Mutating an antibody Fv against a RelE/ParE family toxin

The target is a type II toxin-antitoxin system RelE/ParE family toxin from Gammaproteobacteria.

Target sequence: MSSKYKIRKKALMDLEKIWLYTFNHWGVEQADDYVRLITDKFEWLAENPKAGQPRHEIKSGYLSALAGSHLIFYKLTRHQPDIVSVIHQKADISSRVGSPKEKFLP

Starting Fv, numbered sequentially along each chain: VH: QVQLVQSGAEVKKPGSSVKVSCKASGYTFTSYAIHWVRQAPGQGLEWMGIINPKLGFAYYNQRFKGRVTITADESTSTAYMELSSLRSEDTAVYYCARDGPGRSPLAYWGQGTLVTVSS VL: DIVMTQTPLSLSVTPGQPASISCRSSQSLLDKLDEENLHWYLQKPGQSPQLLIYKASNRASGVPDRFSGSGSGTDFTLKISRVEAEDVGVYYCMQSLEASYTFGQGTKLEIK

Backbone model:
Amino acid sequence: MSSKYKIRKKALMDLEKIWLYTFNHWGVEQADDYVRLITDKFEWLAENPKAGQPRHEIKSGYLSALAGSHLIFYKLTRHQPDIVSVIHQKADISSRVGSPKEKFLP
Amino acid sequence: QVQLVQSGAEVKKPGSSVKVSCKASGYTFTSYAIHWVRQAPGQGLEWMGIINPKLGFAYYNQRFKGRVTITADESTSTAYMELSSLRSEDTAVYYCARDGPGRSPLAYWGQGTLVTVSS
Amino acid sequence: DIVMTQTPLSLSVTPGQPASISCRSSQSLLDKLDEENLHWYLQKPGQSPQLLIYKASNRASGVPDRFSGSGSGTDFTLKISRVEAEDVGVYYCMQSLEASYTFGQGTKLEIK
């Protein structure tokens, strides 16, 4: 019984940035351990696909789940998580008042 | 017993590329990062980069300006370092190395691979 | 990049006498886990480097107890209490606080 998830290029790039940041600040063991904590959560979501917090305010069908200091954003295709992005919880603009739409645009 | 066995010496022309291999044994290959370090003749040690072989994430010393690519093949327990656009100053012994227990960096070293770049 | 400066660059020692090598970093190597990210390597003639001391003061497996490391922050010292003929080679300090990792210039130890 193989639990599976898909990981989009954006999410893999997010993980790489997290690994590099952690590596530069705390060294390689901490970086590997932290990324493993996040990827273990991907596997957990594959077995618990509906466990995430619905995030309709971002996009219909999106869910989020916390792993460490980061939110995993995903959607489901027939019980398979499709991992869309991994962002720091403090960078989650949908949960913060004053979304940065203030930029004047012509 | 942790062992890192590297490919043999190479002679290359300027402008070409070289790919050095590092076959690991005696441990679970994907559990430890692999580093690459080089040493020009009569010179000191220069760190080139690191790869996490489980996920394929690599970080490079910026001095190489994108000329270095580090990869890993889990199925053969082998890491690779490719250096492109070779110049005579790239003549060096190239080492792979793995971290050791207790956060001891670069505790296990390959035997080194001499790459000679000459016209 | 963190600059690592070794002194002396060359050392000639009578067998049985002590030797001392200094390494100074351009910034503190102390991390958030209170560990000093300074390490020492020996490269014997014709060989790959080998780890001697990690985290400033911990001897790697198989390293004789005549080797010791000390220091903190930006100043570190490797000491050999009694130099033997097998200790000939080039000694490097290296920092692992930040990538890119950087080495000192090396200290060549010779026997008089």

All structures and outcomes here are computed predictions, and none has been measured.

Candidate 1 makes the mutations heavy I50F, F57Q and R103T in the starting design. The modelled interface deteriorates sharply. At the start, heavy I50 rests against target F23 and V28, heavy F57 covers target L12, L15, E16 and W19 along a helix, and heavy R103 lies against target E29. The variant cannot be placed reliably, so its contacts are unknown. Polar glutamine may suit the largely hydrophobic helix face poorly, and a ring at heavy 50 may be too bulky, but the three effects cannot be separated.

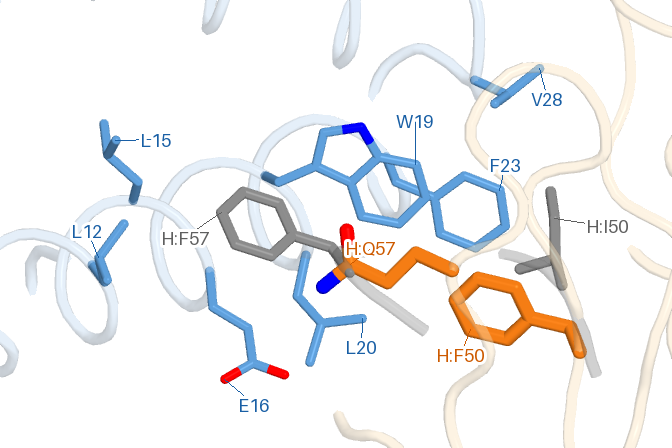
Heavy F57Q and I50F near target L12, L15, W19, F23 and V28, with old side chains in gray, new ones in orange and target residues in blue. Dashes in these pictures mark polar contacts in a single prediction; the text goes by what most predictions agree on, which may be fewer bonds.

Candidate 2 tries heavy F57M and Y59H, again on the starting design. The result is a large deterioration, with no dependable binding geometry. The two original rings share target W19, and heavy Y59 also reaches target L20 and F23. Flexible methionine and the more polar histidine plausibly cover this nonpolar surface less well. The starting design remains the current lead.

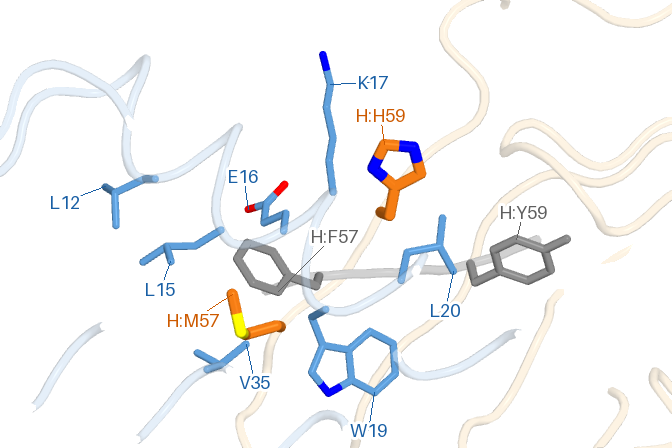
Heavy F57M and Y59H beside target L12, L15, E16, W19 and L20.

Candidate 3 pairs heavy A33P with heavy Y59V, and the modelled interface improves greatly. Heavy A33 only grazes target V28, whereas proline settles against it. Valine at heavy 59 gives up target L20 but keeps target W19 and F23. Proline adds nonpolar surface, and compact valine may fit between the target's rings more easily than tyrosine, though neither is tested alone. Both mutations are carried forward in the current lead.

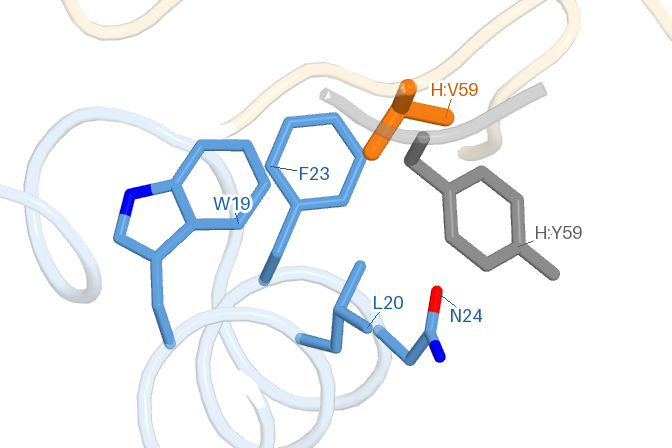
Heavy Y59V with target W19, L20, F23 and N24.

Candidate 4 combines the reversion heavy P33A with heavy L106F. The modelled interface deteriorates, and neither is kept. Alanine only brushes target V28 and D32, and heavy L55 loses its contact with target V35. Heavy 106 has no lasting contact as either leucine or phenylalanine. The cost could come from looser packing at target V28 or from an indirect effect of the larger residue on CDR-H3.

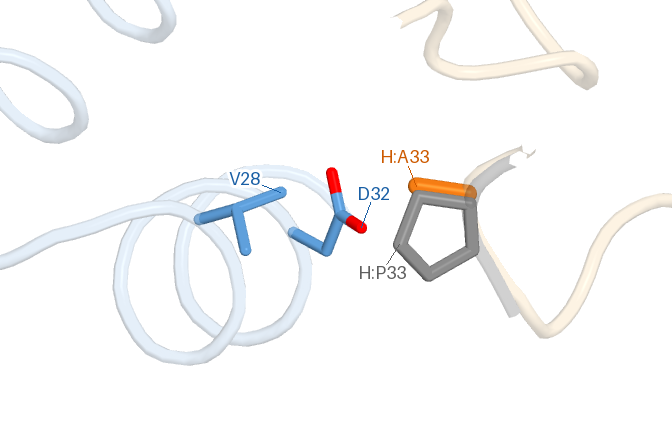
Heavy P33A next to target V28 and D32.

Candidate 5 carries heavy P33A and K54L. Here the modelled interface deteriorates markedly. Heavy 33 trades its packing against target V28 for a backbone hydrogen bond to target D32, and leucine at heavy 54 reaches target M1 and T39, where lysine has no regular partner. The Fv shifts: heavy L55 gains target L15, E16 and W19, while heavy F57 loses target L12 and L15. The new contacts apparently fail to make up for displacing that ring.

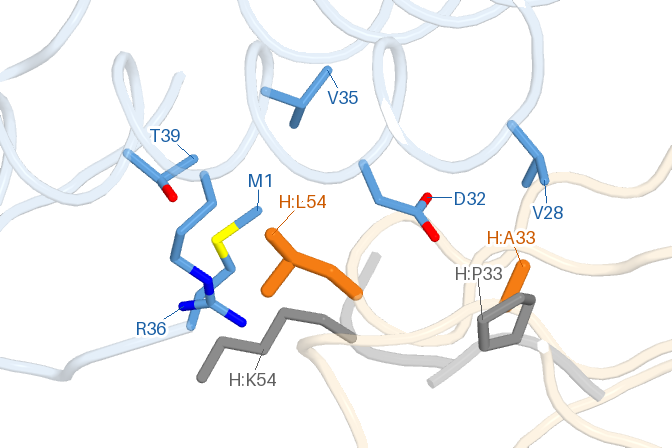
Heavy P33A and K54L among target M1, V28, D32 and T39.

Candidate 6 puts heavy P33A together with heavy P53T. The modelled interface is essentially unchanged, so the current lead stays. Alanine again skims target V28 and D32, and neither residue at heavy 53 engages the target. Unless threonine offsets a loss, heavy P33 contributes little, which hints that valine matters more in candidate 3.

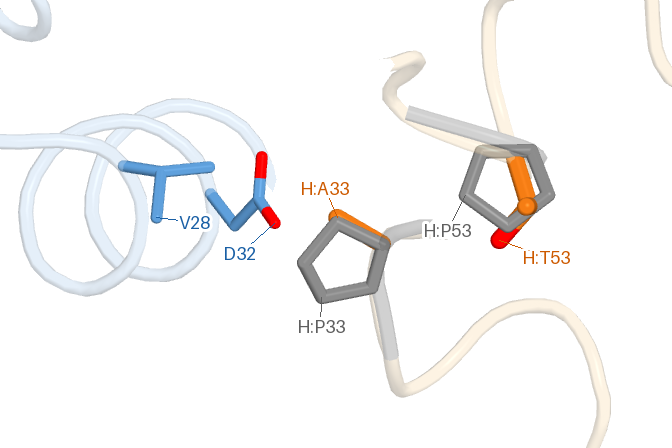
Heavy P33A and P53T, shown with target V28 and D32.

Candidate 7 introduces heavy K54L and light E98Q, and the modelled interface deteriorates. Heavy L54 makes only a glancing contact with target T39. The lysine it replaces has no persistent partner, nor does light 98 in either form. Both mutations remove a charge, but the contacts do not explain the decline.

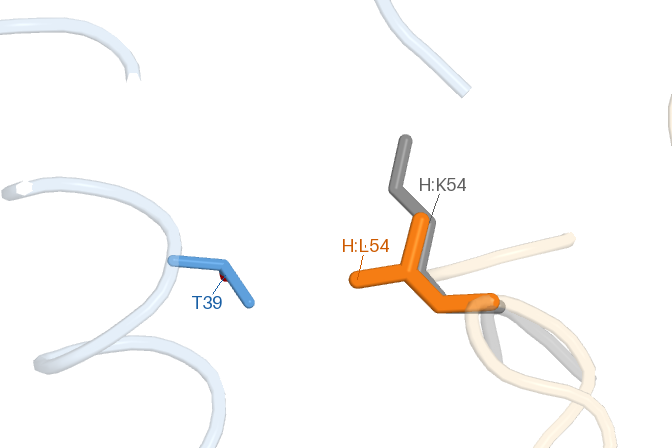
Heavy K54L and target T39.

Candidate 8 tests heavy T30E with heavy V59W. A large deterioration follows. Heavy 30 loses its faint contact with target R36, and the glutamate forms no salt bridge there. Tryptophan at heavy 59 meets target L20 in place of target W19 and F23. The indole may be too large for the spot that valine occupies, although the glutamate could share the blame.

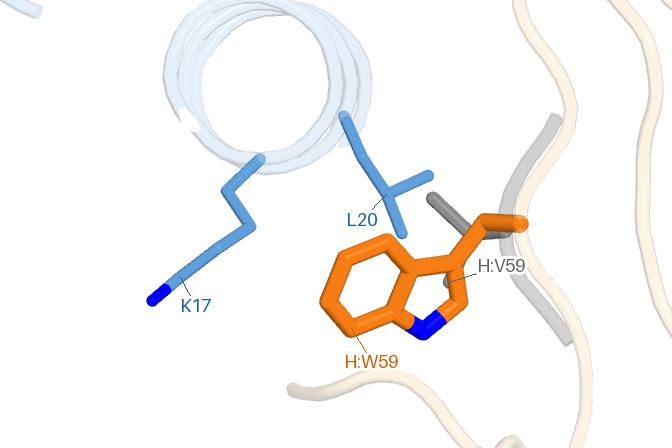
Heavy V59W near target K17 and L20, with the old binder laid onto the new pose.

Candidate 9 groups heavy P33A, K54L and P101G. The modelled interface deteriorates steeply. Heavy A33 makes a backbone hydrogen bond to target D32 in place of proline's contact with target V28, heavy L54 meets target T39, and heavy G101 just reaches target E29. As the Fv moves, heavy L55 picks up target L15 and W19, and heavy F57 leaves target L12 and L15 while gaining L20. The resemblance to candidate 5 suggests that the two shared mutations together encourage this displacement.

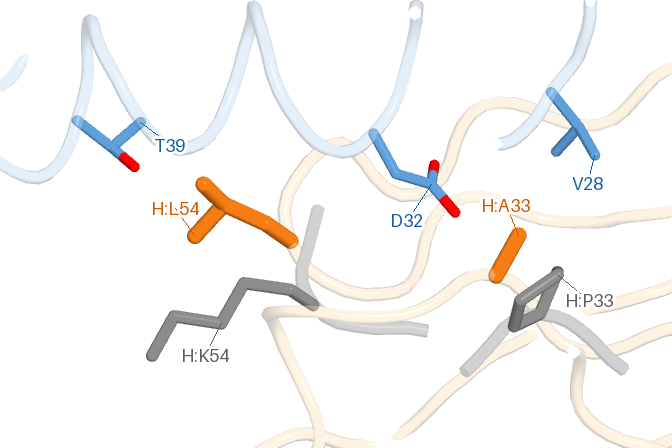
Heavy P33A and K54L with target V28, D32 and T39.

Candidate 10 brings in heavy I50W and R103Q. The modelled interface deteriorates severely, and the variant has no trustworthy placement. In the current lead, heavy I50 sits against target F23 and V28, and heavy R103 forms a salt bridge with target E29. Neutral glutamine cannot preserve that charge pair, and tryptophan may crowd the isoleucine's site. Either could account for the result.

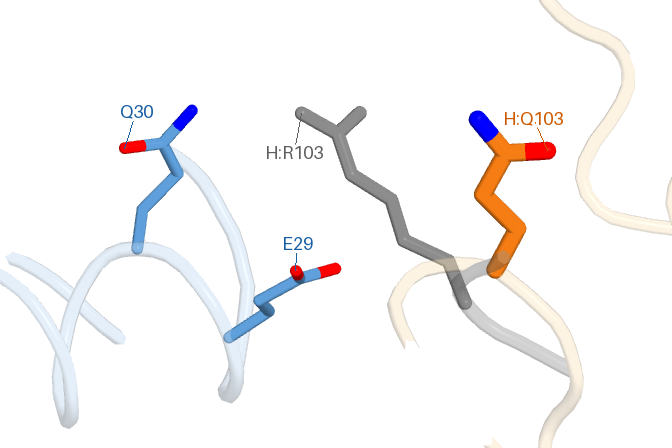
Heavy R103Q near target E29 and Q30, with the variant laid onto the earlier design's pose.

Candidate 11 consists of heavy S31Y, P33A and I50F. The modelled interface deteriorates strongly, leaving the new contacts uncertain. Beforehand, heavy S31 grazes target R36, heavy P33 meets target V28, and heavy I50 spans target F23 and V28. Candidates 1 and 10 also combine an aromatic residue at heavy 50 with an unresolved placement. Crowding there is a reasonable inference, though other mutations are present each time.

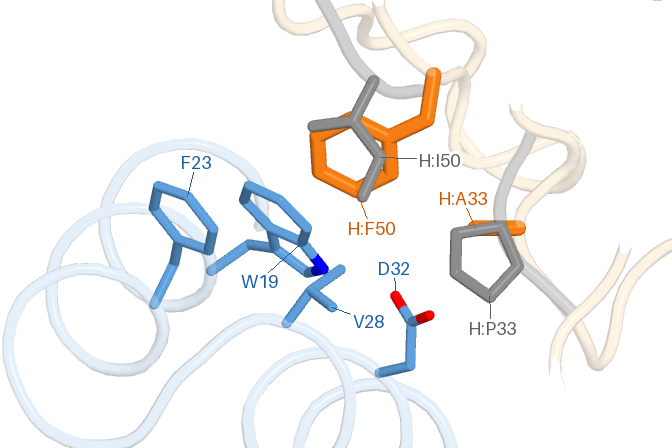
Heavy I50F and P33A beside target W19, F23, V28 and D32.

Candidate 12 combines heavy P53T with light N37S and S96T. The modelled interface improves. None of these positions holds a stable contact with the target before or after, so the contacts offer no explanation. The mutations may adjust how the loops support neighbouring interface residues, but none can be credited individually. All three join heavy A33P and Y59V in the current lead.

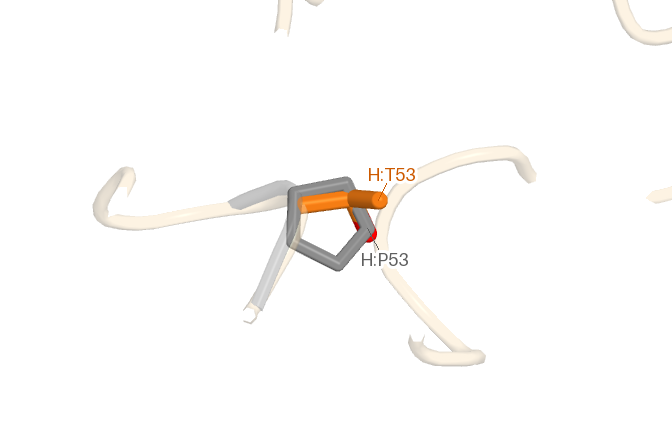
Heavy P53T, with no target residue close enough to be drawn.

Candidate 13 applies heavy P33A and A58T, and the modelled interface holds about level. Proline's packing against target V28 gives way to slight contacts with target V28 and D32, while heavy 58 only skirts target W19 as either residue. As in candidate 6, alanine at heavy 33 seems tolerable with some partners. The current lead is retained.

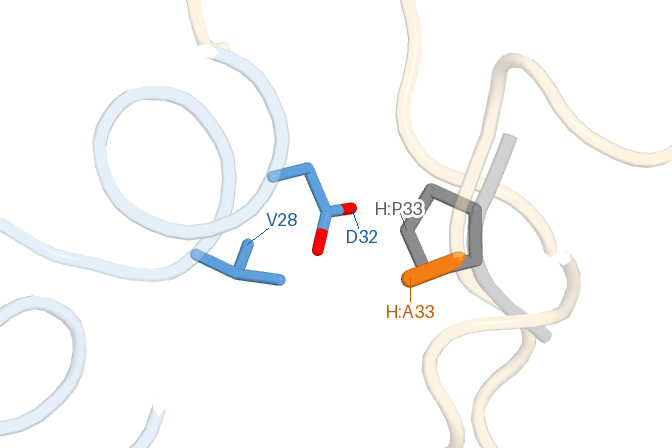
Heavy P33A in relation to target V28 and D32.

Candidate 14 makes heavy S31N, P33L and F57V. The modelled interface deteriorates. Heavy 31 loses its marginal contact with target R36, and heavy 33 moves from target V28 to W19. Valine at heavy 57 covers target E16, W19 and L20 but misses L12 and L15. In the shifted complex, heavy L55 leaves target V35 for L15, E16 and W19, heavy I50 loses target V28, and heavy N52 loses its hydrogen bond to target D32. A larger residue at heavy 33 and a smaller one at heavy 57 may together unseat the loops.

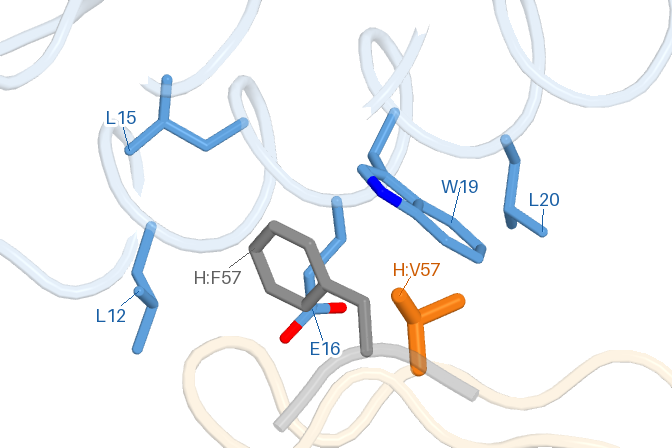
Heavy F57V along target L12, L15, E16, W19 and L20.

Candidate 15 pairs heavy S31N with heavy N52S, and the modelled interface deteriorates greatly. Serine keeps both the packing with target W19 and the hydrogen bond to target D32, while heavy 31 brushes target V28 instead of R36. The Fv nevertheless moves. Heavy P33 gains target W19 and F23, heavy I50 swaps target V28 for W19, heavy F57 loses target L12, and heavy V59 loses target W19. Perhaps the shorter serine can keep its bond only by drawing its neighbours out of register.

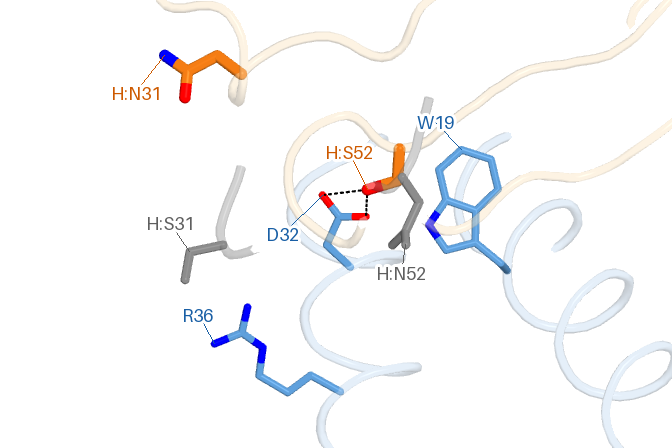
Heavy N52S and S31N near target W19, D32 and R36.

Candidate 16 joins heavy N52L to the reversion heavy V59Y. The deterioration is large. Leucine still touches target W19, but its side chain cannot hydrogen bond to target D32. Tyrosine regains target L20 alongside W19 and F23, while heavy P33 loses target V28 and heavy L55 loses target V35. New salt bridges from heavy R103 to target D32 and D33 do not rescue the design. Both the missing hydrogen bond and the extra bulk at heavy 59 are plausible causes.

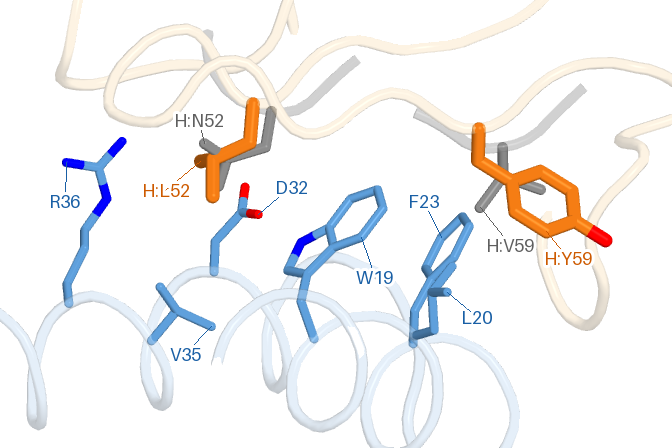
Heavy V59Y and N52L with target W19, L20, F23, D32 and V35.

Candidate 17 carries heavy F57Y and light K32L. The modelled interface deteriorates sharply, and no reliable arrangement emerges. In the current lead, heavy F57 lies across target L12, L15, E16 and W19, and light K32 rests on target W26. Tyrosine's hydroxyl may be hard to bury in that patch, while leucine lacks the reach and positive charge that can suit lysine to a tryptophan ring. The two effects cannot be told apart, and neither mutation is kept.

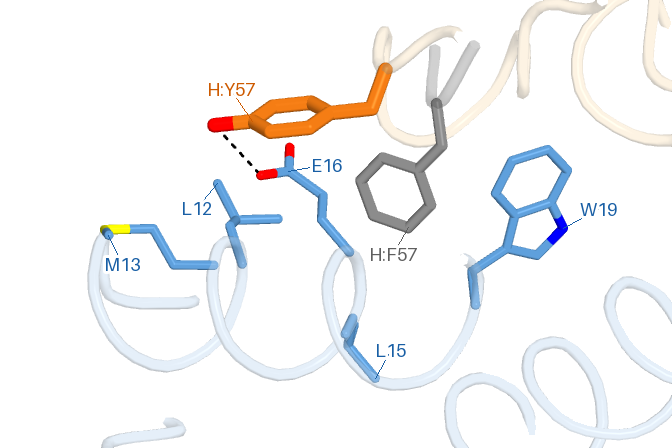
Heavy F57Y beside target L12, M13, L15, E16 and W19.

The best design overall is candidate 12, which carries heavy A33P, P53T and Y59V with light N37S and S96T. Its interface is confidently modelled and greatly improved over the start.

Final Fv: VH: QVQLVQSGAEVKKPGSSVKVSCKASGYTFTSYPIHWVRQAPGQGLEWMGIINTKLGFAVYNQRFKGRVTITADESTSTAYMELSSLRSEDTAVYYCARDGPGRSPLAYWGQGTLVTVSS VL: DIVMTQTPLSLSVTPGQPASISCRSSQSLLDKLDEESLHWYLQKPGQSPQLLIYKASNRASGVPDRFSGSGSGTDFTLKISRVEAEDVGVYYCMQTLEASYTFGQGTKLEIK

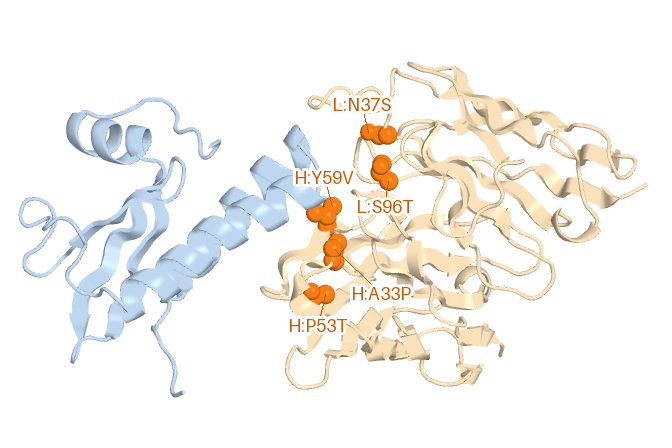
The whole final complex, with the target in pale blue, the binder in pale orange and side chains that differ from the start as orange spheres.

The predictions favor a binder that covers the target's hydrophobic helical surface with closely sized side chains, mostly from CDR-H2. They prefer phenylalanine at heavy 57 across target L12, L15, E16 and W19, compact valine at heavy 59 against target W19 and F23, and isoleucine at heavy 50 against target F23 and V28. Heavy L55 covers target V35, and heavy P33 meets target V28, although alanine sometimes does as well. The favored polar residues are heavy N52, hydrogen bonded to target D32, and positively charged heavy R103, paired with target E29. Light K32 lies on target W26, light L33 on target Q30, and light A99 and Y101 on target F23.

The predictions disfavor designs with aromatic residues at heavy 50 or 59, leucine at heavy 54, or replacements for heavy N52, F57 or R103 or light K32. Each warning is an inference, since the mutations always come in groups. Extra contacts are not expected to help when they come with a shift that pulls heavy F57 away from target L12.